User: The target is a bacterial ankyrin repeat domain-containing protein.

Target sequence: MADDRDGTPPGGLNPNALTPADAARLLSKAGGKTVLADLIEADLADGAPTNADGTINLVHYAAWLVQGMARGD

Starting nanobody sequence: EVQLVESGGGLVKPGGSLRLSCAASGFPFSLSPLAWFRQAPGKEREFVSKISRRGNTHYADSVKGRFTISRDNAKNSLYLQMNSLRAEDTAVYYCARLLKGPFGHDIIWGQGTLVTVSS

Modelled complex:
Amino acid sequence: MADDRDGTPPGGLNPNALTPADAARLLSKAGGKTVLADLIEADLADGAPTNADGTINLVHYAAWLVQGMARGD
Amino acid sequence: EVQLVESGGGLVKPGGSLRLSCAASGFPFSLSPLAWFRQAPGKEREFVSKISRRGNTHYADSVKGRFTISRDNAKNSLYLQMNSLRAEDTAVYYCARLLKGPFGHDIIWGQGTLVTVSS
């Protein structure tokens, strides 16, 4: 059984309920460039989707990013 | 063609204030989220503040209550009012345009303006 390593999702993280720091780490690995947790927090303050407890569903956040790309945000 | 030109940096004593400006051109400024970043000697660039197209603001914890970001869409200008400056605020400050990408934000950087906070 392989533990998660750089470039793969950690086995202990729940992509349906991530902190901004964990979301930033996962997105950085997926995209190959640094994603800043502070910018994710700024996006949440600007209406990006969150779970009721303030955690992030990764798929919902990514969809929000794509919607913003289509609008030229 | 996108240009972001910062000004207003300089030498200031701790406890003092500075106001940075960023003149922008080559993109639809009023529709764009904008940010300030900074880079201290020997460190990576770090987030300072963001303002959305609607005017919603967000600040790094280290600057909350001391710095104020604002925008003037009629002048295509972004501002950072920096109060109660500390030595650790010494850095090159960059104006930035943020664009959403599939994994986060693409960032278009200005040239930077130096702020030195020293006794």
């Amino acid at each position: 059984m392989a533990d998660d390593r750089d470039g793969t999702p950690p086995g202990g993280l729940n992509p349906n309920a991530l902190t901004p720091a964990d979301a930033a780490r996962l997105l950085s690995k997926a995209g190959g460039k640094t994603v800043l947790a502070d910018l994710i927090e700024a996006d949440l303050a600007d209406g990006a989707p969150t779970n009721a407890d303030g955690t992030i569903n990764l798929v919902h956040y990514a969809a929000w990013l794509v919607q913003g790309m289509a609008r030229g945000d | 063609e996108v240009q972001l030109v910062e000004s207003g940096g300089g030498l200031v004593k701790p406890g003092g204030s500075l106001r940075l400006s960023c003149a922008a051109s080559g993109f639809p400024f009023s529709l764009s989220p904008l940010a300030w970043f900074r880079q201290a000697p020997g460190k990576e660039r770090e987030f300072v503040s963001k303002i959305s197209r609607r005017g919603n603001t967000h600040y790094a914890d280290s600057v909350k209550g001391r710095f104020t970001i604002s925008r003037d869409n009629a002048k295509n200008s972004l501002y950072l009012q920096m109060n109660s400056l500390r030595a650790e605020d010494t850095a090159v400050y960059y104006c930035a345009r943020l664009l959403k990408g599939p994994f986060g934000h693409d960032i278009i950087w200005g040239q930077g303006t130096l702020v030195t906070v020293s006794s």

Every structure and binding outcome discussed here is a computational prediction rather than a measurement.

Would Leu98Lys in the binder likely compromise its hold on the target?

Expert: Yes, the predicted hold is far weaker. Leu98, in the binder's CDR3 loop, rests against target Leu39, while the lysine variant cannot be placed reliably on the target. A charge is probably costly at this hydrophobic contact. The starting design remains the incumbent, the best so far.

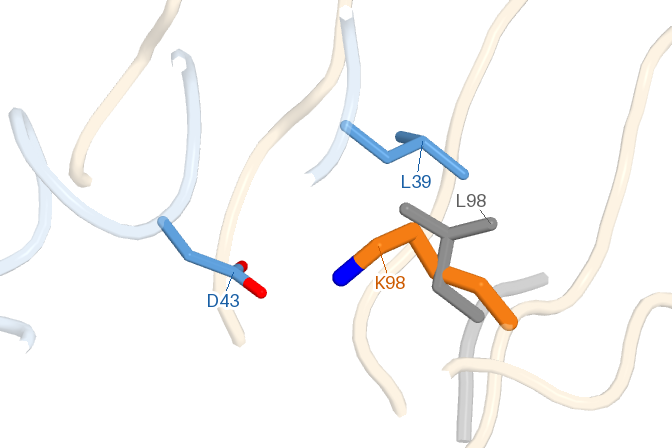
Leu98Lys near target Leu39 and Asp43, with the old side chain gray, the new one orange and target residues blue. Only one of the repeated predictions is pictured each time, with dashes for its possible hydrogen bonds; the text counts only contacts that most of the models share.

User: Would the Lys100Arg candidate outcompete the incumbent?

Expert: Plausibly not; they look evenly matched, so lysine stays. In CDR3, Lys100 lies against target Trp64, Leu65, Gly68 and Asp73. Arginine adds target Met69 and trades a backbone hydrogen bond with Asp73 for one to Trp64's backbone, but approaches the target's positive Arg71. These effects may cancel.

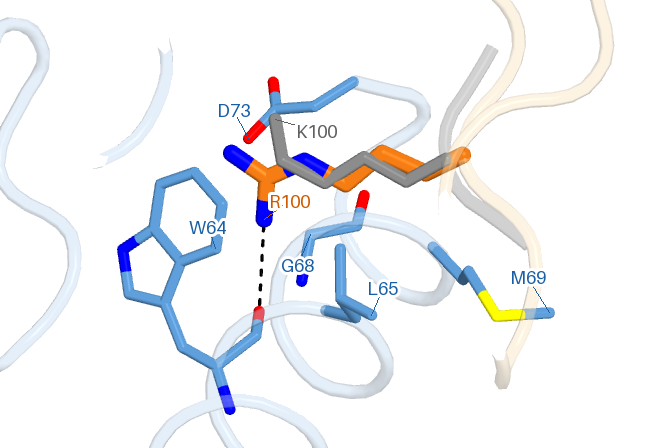
Lys100Arg with target Trp64, Leu65, Gly68, Met69 and Asp73.

User: If we make Lys100Tyr, do we lose affinity?

Expert: No, predicted affinity is kept, and the incumbent stands. Tyrosine gives up target Asp73 but covers Trp64, Leu65, Gly68 and Met69, so packing along that helix may compensate.

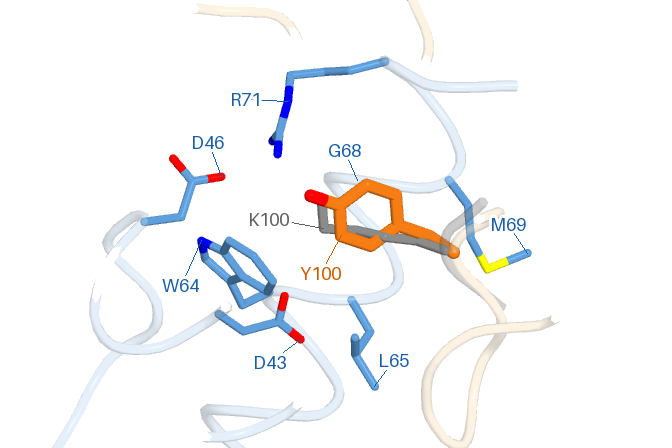
Lys100Tyr with target residues including Trp64, Leu65, Gly68 and Met69.

User: Is binding better after Leu99Lys and His105Lys together, or not?

Expert: It is predicted to be worse, and both CDR3 mutations are dropped. Position 99 only grazes target Asp73 either way. His105 contacts target Leu39 and hydrogen-bonds to Asp43, whereas lysine offers just a salt bridge to Asp43. Binder Lys100 also ends up near target Arg71. Lost packing or repulsion could matter, but neither mutation can be blamed alone.

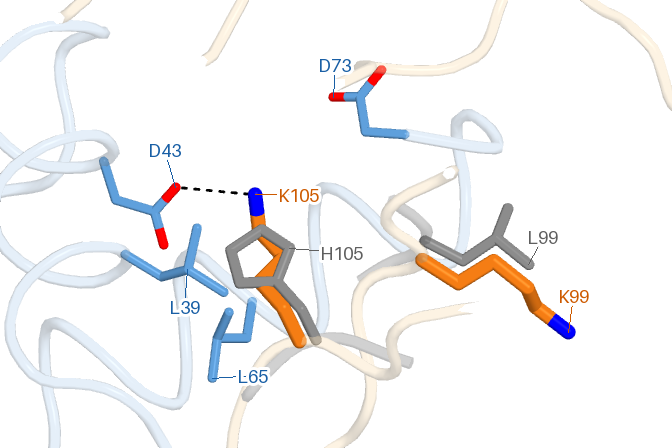
Leu99Lys and His105Lys with target Leu39, Asp43, Leu65 and Asp73.

User: Does the Lys100Ile candidate bind more tightly than the incumbent?

Expert: No, about as tightly in the model, so it is set aside. Isoleucine loses target Trp64 and the backbone bond to Asp73 but reaches Met69. Elsewhere, binder Arg54 nears target Arg71, and binder Asp106 settles against target Lys33. Position 100 apparently needs no positive charge.

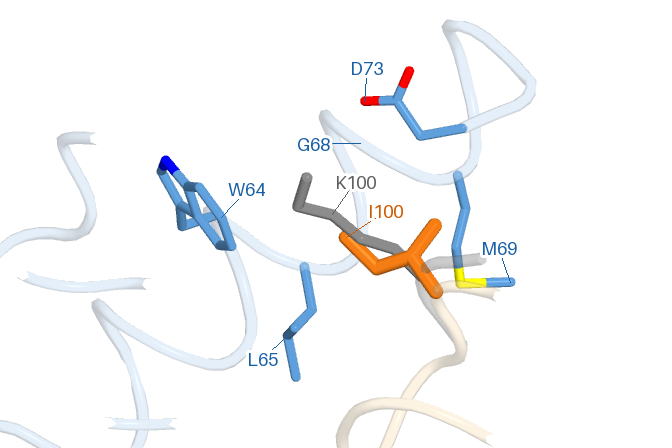
Lys100Ile with target Trp64, Leu65, Gly68, Met69 and Asp73.

User: Would Pro33Lys likely compromise the binder's hold?

Expert: Yes, a weaker hold is expected, so proline stays. In CDR1, it touches target Asp73. Lysine instead forms a salt bridge with target Asp43, while binder Lys100 comes near target Arg71. Binder Lys50 already pairs with Asp43, so another long, positive side chain may crowd the area.

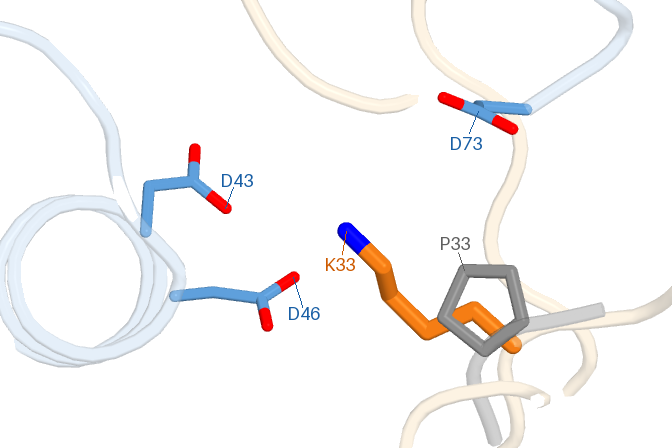
Binder Pro33Lys with target Asp43, Asp46 and Asp73.

User: Would Arg53Ser outcompete the incumbent for the target?

Expert: Plausibly not; the predictions put them level, and Arg53 remains. Serine removes this CDR2 residue's salt bridge to target Asp73 and makes no lasting contact of its own, suggesting that the bridge contributes little.

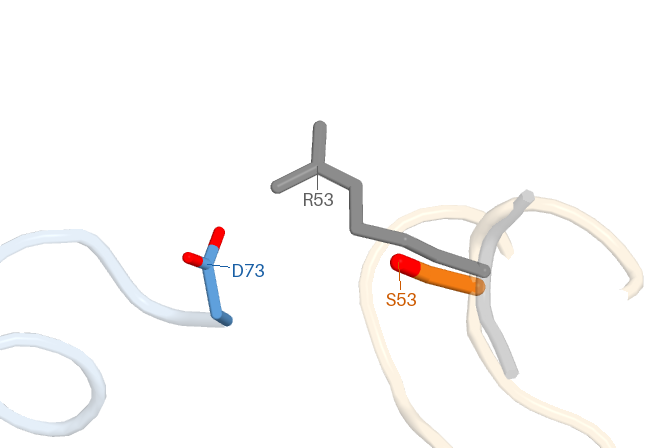
Arg53Ser with target Asp73.

User: Do we lose affinity with Asp106Lys?

Expert: No, computed affinity holds, though without a gain to carry forward. Reversing this CDR3 charge removes a salt bridge to target Lys33, and binder His105 loses its packing against target Asp43. The bridge may be worth little because water competes for both charges.

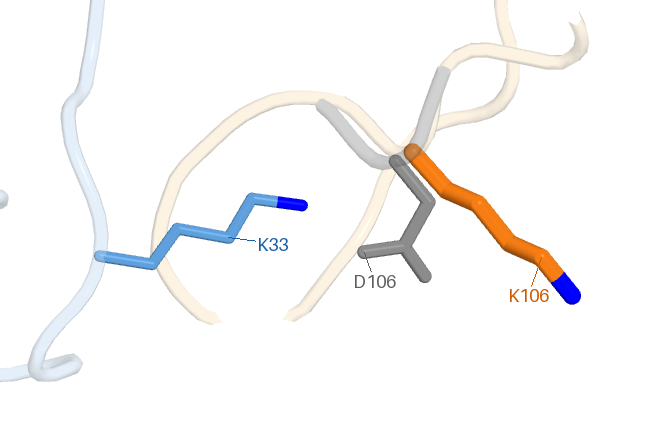
Asp106Lys with target Lys33.

User: Is binding better after Asp106Tyr, or not?

Expert: Not better; it is modelled as unchanged, so aspartate stays. Tyrosine leans against target Lys33 in place of the salt bridge, again suggesting that the charge pair is optional.

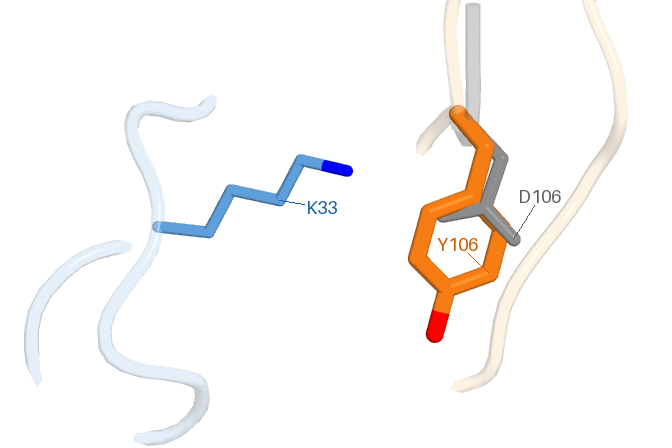
Asp106Tyr with target Lys33.

User: Does the Gly101Ile candidate bind more tightly than the incumbent?

Expert: Yes, it is predicted to bind more tightly and becomes the incumbent. This CDR3 glycine only skims target Leu65 and Met69, whereas isoleucine rests against target Lys33. Binder Phe103 also gains target Leu27, although binder His105 loses packing against target Asp43. The branched side chain may help by adding contact or by stiffening the loop.

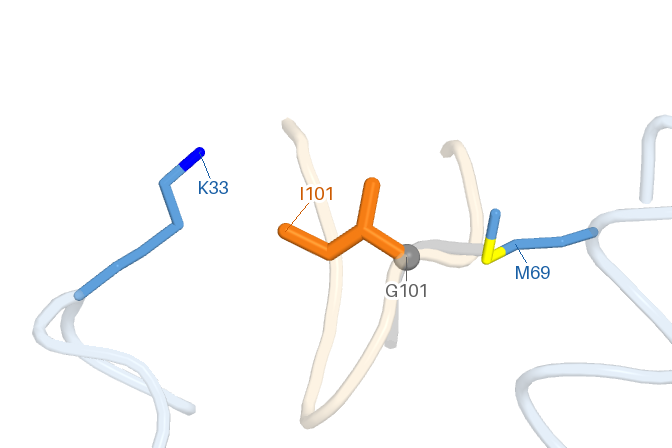
Gly101Ile with target Lys33 and Met69.

User: Would Ile101Tyr likely compromise that hold?

Expert: Yes, the modelled hold weakens, so isoleucine is retained. Tyrosine exchanges steady contact with target Lys33 for glancing touches on Gly31, Lys33, Leu65 and Met69. Binder Pro102 gains target Val66, but the large ring seems to fit less well.

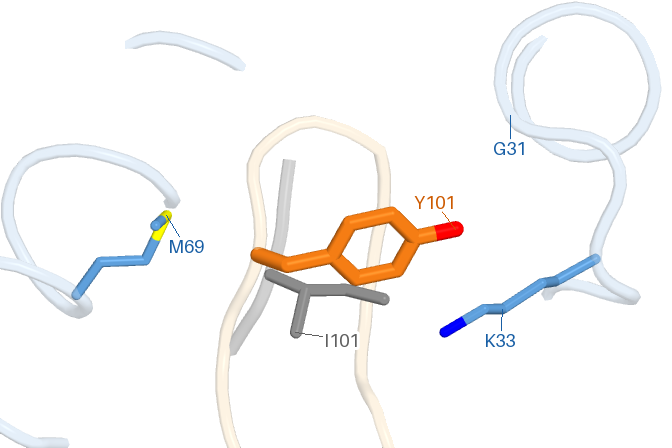
Ile101Tyr with target Gly31, Lys33 and Met69.

User: Would the Pro33Ser candidate outcompete the incumbent?

Expert: Yes, by a wide predicted margin, and it takes over. Where proline simply touches target Asp73, serine hydrogen-bonds to it. Binder Lys100 gains a salt bridge to Asp73 as binder Arg53 loses its own, and binder Ile101 slips off target Lys33. A small hydrogen-bond donor may let the loops settle around Asp73 in a way that proline and lysine do not.

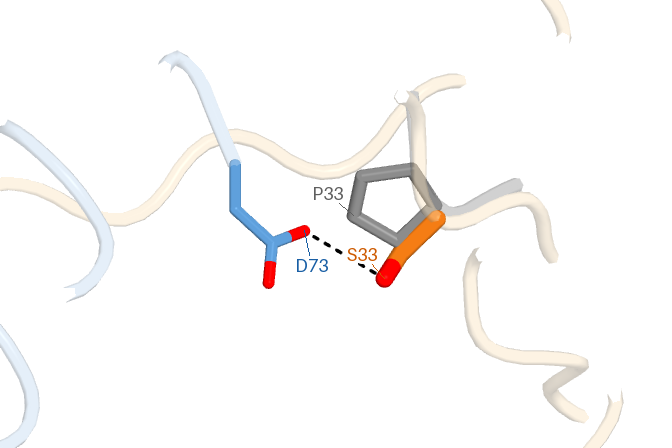
Binder Pro33Ser with target Asp73.

User: If we make Phe103Trp, do we lose affinity?

Expert: No, expected affinity is about the same, and phenylalanine stays. Both rings at this CDR3 position cover target Leu27, Ala30 and Gly31. Tryptophan also reaches Ala62, and binder Arg54 gains a hydrogen bond and salt bridge with target Asp46, yet the extra contacts bring no evident benefit.

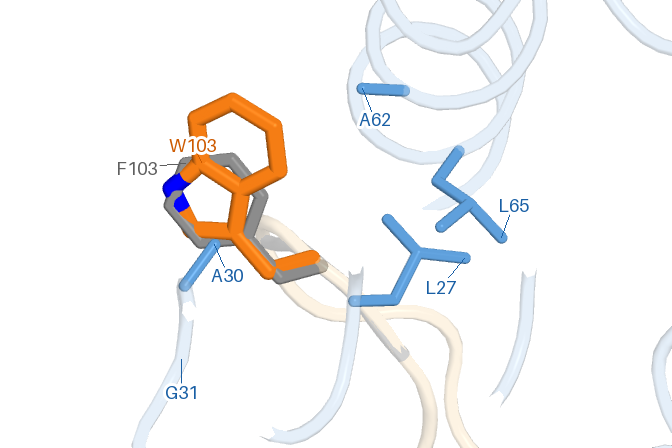
Phe103Trp with target Leu27, Ala30, Gly31, Ala62 and Leu65.

User: Is binding better after Asp106Ser, or not?

Expert: Not better; predicted binding is unchanged, as is the incumbent. Serine gives up the salt bridge and scarcely reaches target Lys33, while binder Arg53 comes to rest against target Asp73. A small neutral residue appears to serve here too.

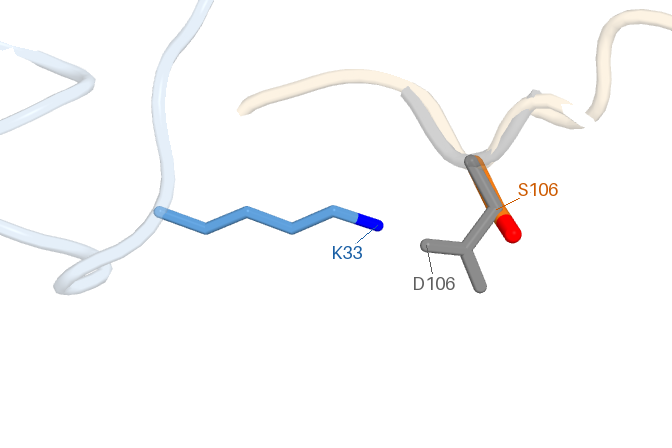
Asp106Ser with target Lys33.

User: Does a candidate with Arg97Lys and Asp106Arg bind more tightly?

Expert: No, just about as tightly by prediction, so neither mutation is kept. In CDR3, position 97 loses a faint touch on target Gly72, and position 106 loses its bridge to target Lys33. Neither replacement finds a stable partner, so both contacts look peripheral.

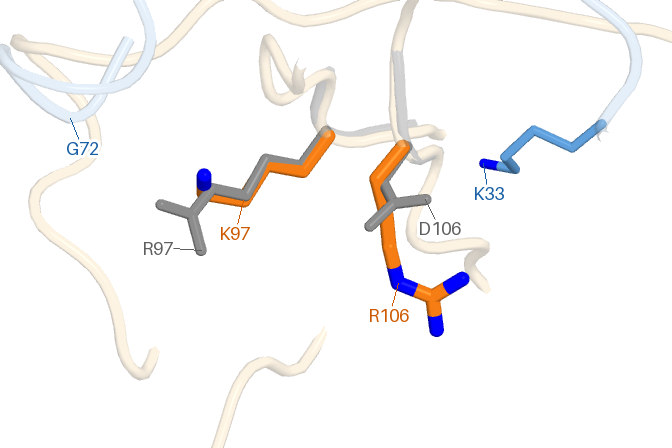
Arg97Lys and Asp106Arg with target Lys33 and Gly72.

User: Would His105Val likely compromise the binder's hold?

Expert: Yes, the predicted loss is large, and histidine stays. It sits against target Leu39 and hydrogen-bonds to Asp43, while valine sustains neither contact. Binder Lys100 also loses target Met69. Valine is probably too short to fill the site, and its side chain cannot hydrogen-bond.

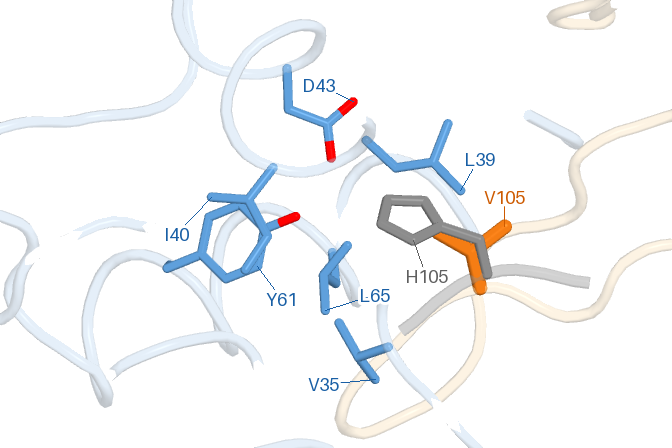
His105Val with target residues including Leu39, Asp43 and Tyr61.

User: Would Arg53Glu outcompete the incumbent?

Expert: No, it is expected to lose and is dropped. Arg53 now lies near the target's positive Arg71, but glutamate meets a like charge of its own in target Asp46. Binder Arg54 gains bonds to Asp46, while binder Lys100 loses target Met69. Since serine is tolerated in the starting design, repulsion is a likelier cause than the missing arginine.

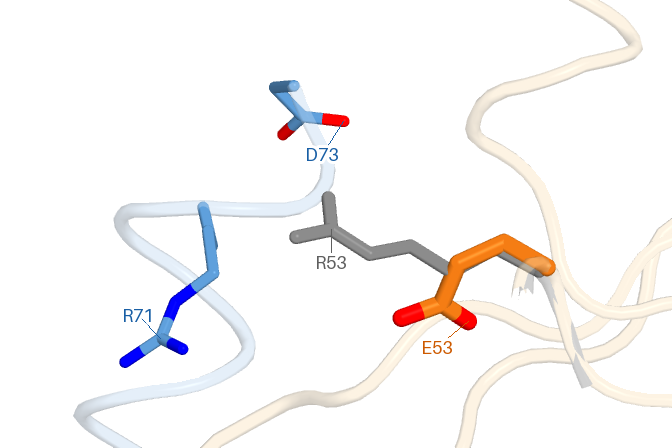
Arg53Glu with target Arg71 and Asp73.

User: If we make Phe103Tyr and Asp106Glu, do we lose affinity?

Expert: No, modelled affinity is kept, leaving the incumbent in place. Tyrosine covers the same target Leu27, Ala30 and Gly31, and glutamate preserves the bridge to target Lys33. Binder Arg53 picks up contact with target Asp73, but the interface chemistry changes little.

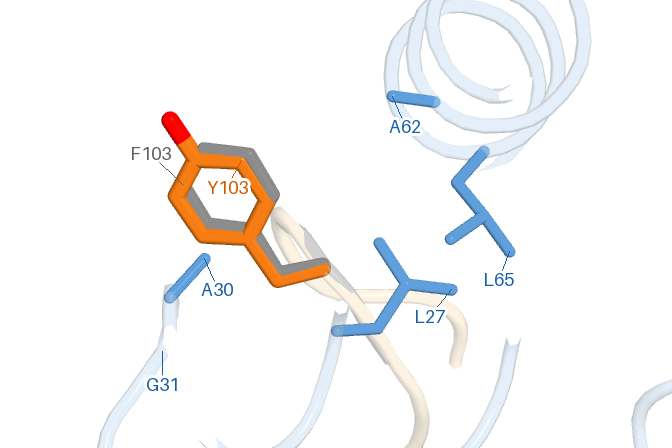
Phe103Tyr with target Leu27, Ala30, Gly31, Ala62 and Leu65.

User: Is binding better after Leu98Val and Leu99Tyr, or not?

Expert: Better, yes, according to the prediction, and this candidate becomes the incumbent. Valine keeps the hydrophobic contact with target Leu39. Tyrosine only brushes target Asp73, much as Leu99 brushes Gly72 and Asp73, and binder Ile101 regains target Lys33. These small shifts do not clearly explain the gain, and neither mutation can take the credit alone.

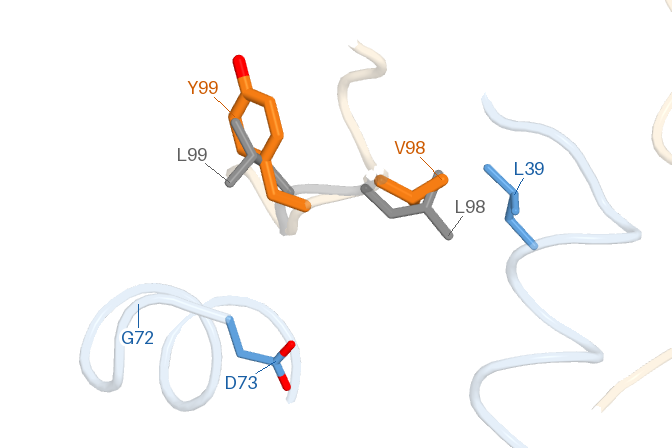
Leu98Val and Leu99Tyr with target Leu39, Gly72 and Asp73.

User: Which design is best overall?

Expert: The one carrying Pro33Ser, Leu98Val, Leu99Tyr and Gly101Ile. It is predicted to bind far better than the start, with a confidently modelled interface.

Its sequence: EVQLVESGGGLVKPGGSLRLSCAASGFPFSLSSLAWFRQAPGKEREFVSKISRRGNTHYADSVKGRFTISRDNAKNSLYLQMNSLRAEDTAVYYCARVYKIPFGHDIIWGQGTLVTVSS

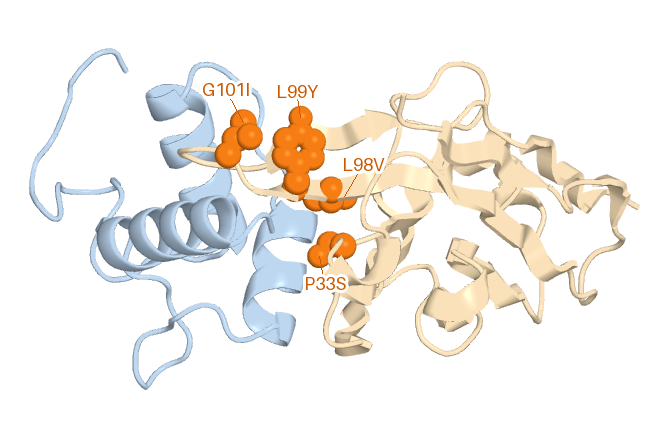
The whole final complex, with the target pale blue, the binder pale orange and side chains that differ from the start as orange spheres.

User: What does this target want from a binder?

Expert: The predictions favor hydrophobic packing on its helices combined with well-placed hydrogen bonds to its acidic residues. Around target Leu39, they favor an aliphatic side chain at binder position 98 and histidine at 105, which also bonds to target Asp43. Serine is preferred at binder position 33, although its bond to target Asp73 is not a steady feature of the final model, and isoleucine is preferred at 101.

Other binder positions allow more choice. Each aromatic ring tried at 103 suits the patch around target Leu27, position 100 accepts several side chains that can lie along the helix bearing target Leu65, and 106 tolerates either charge or none.

In the final model, binder framework residues Phe37 and Phe47 cover target Leu36, Asp38 and Leu39. In CDR2, Lys50 pairs with target Asp43, Ser52 and Asn56 hydrogen-bond to target Asp46, and His58 bonds to target Glu41. No candidate varies these, so their importance is untested.

In the binder, the predictions argue against lysine at 98 or 33, valine at 105, tyrosine at 101 and glutamate at 53. They favor side chains that fit their site over simply adding salt bridges.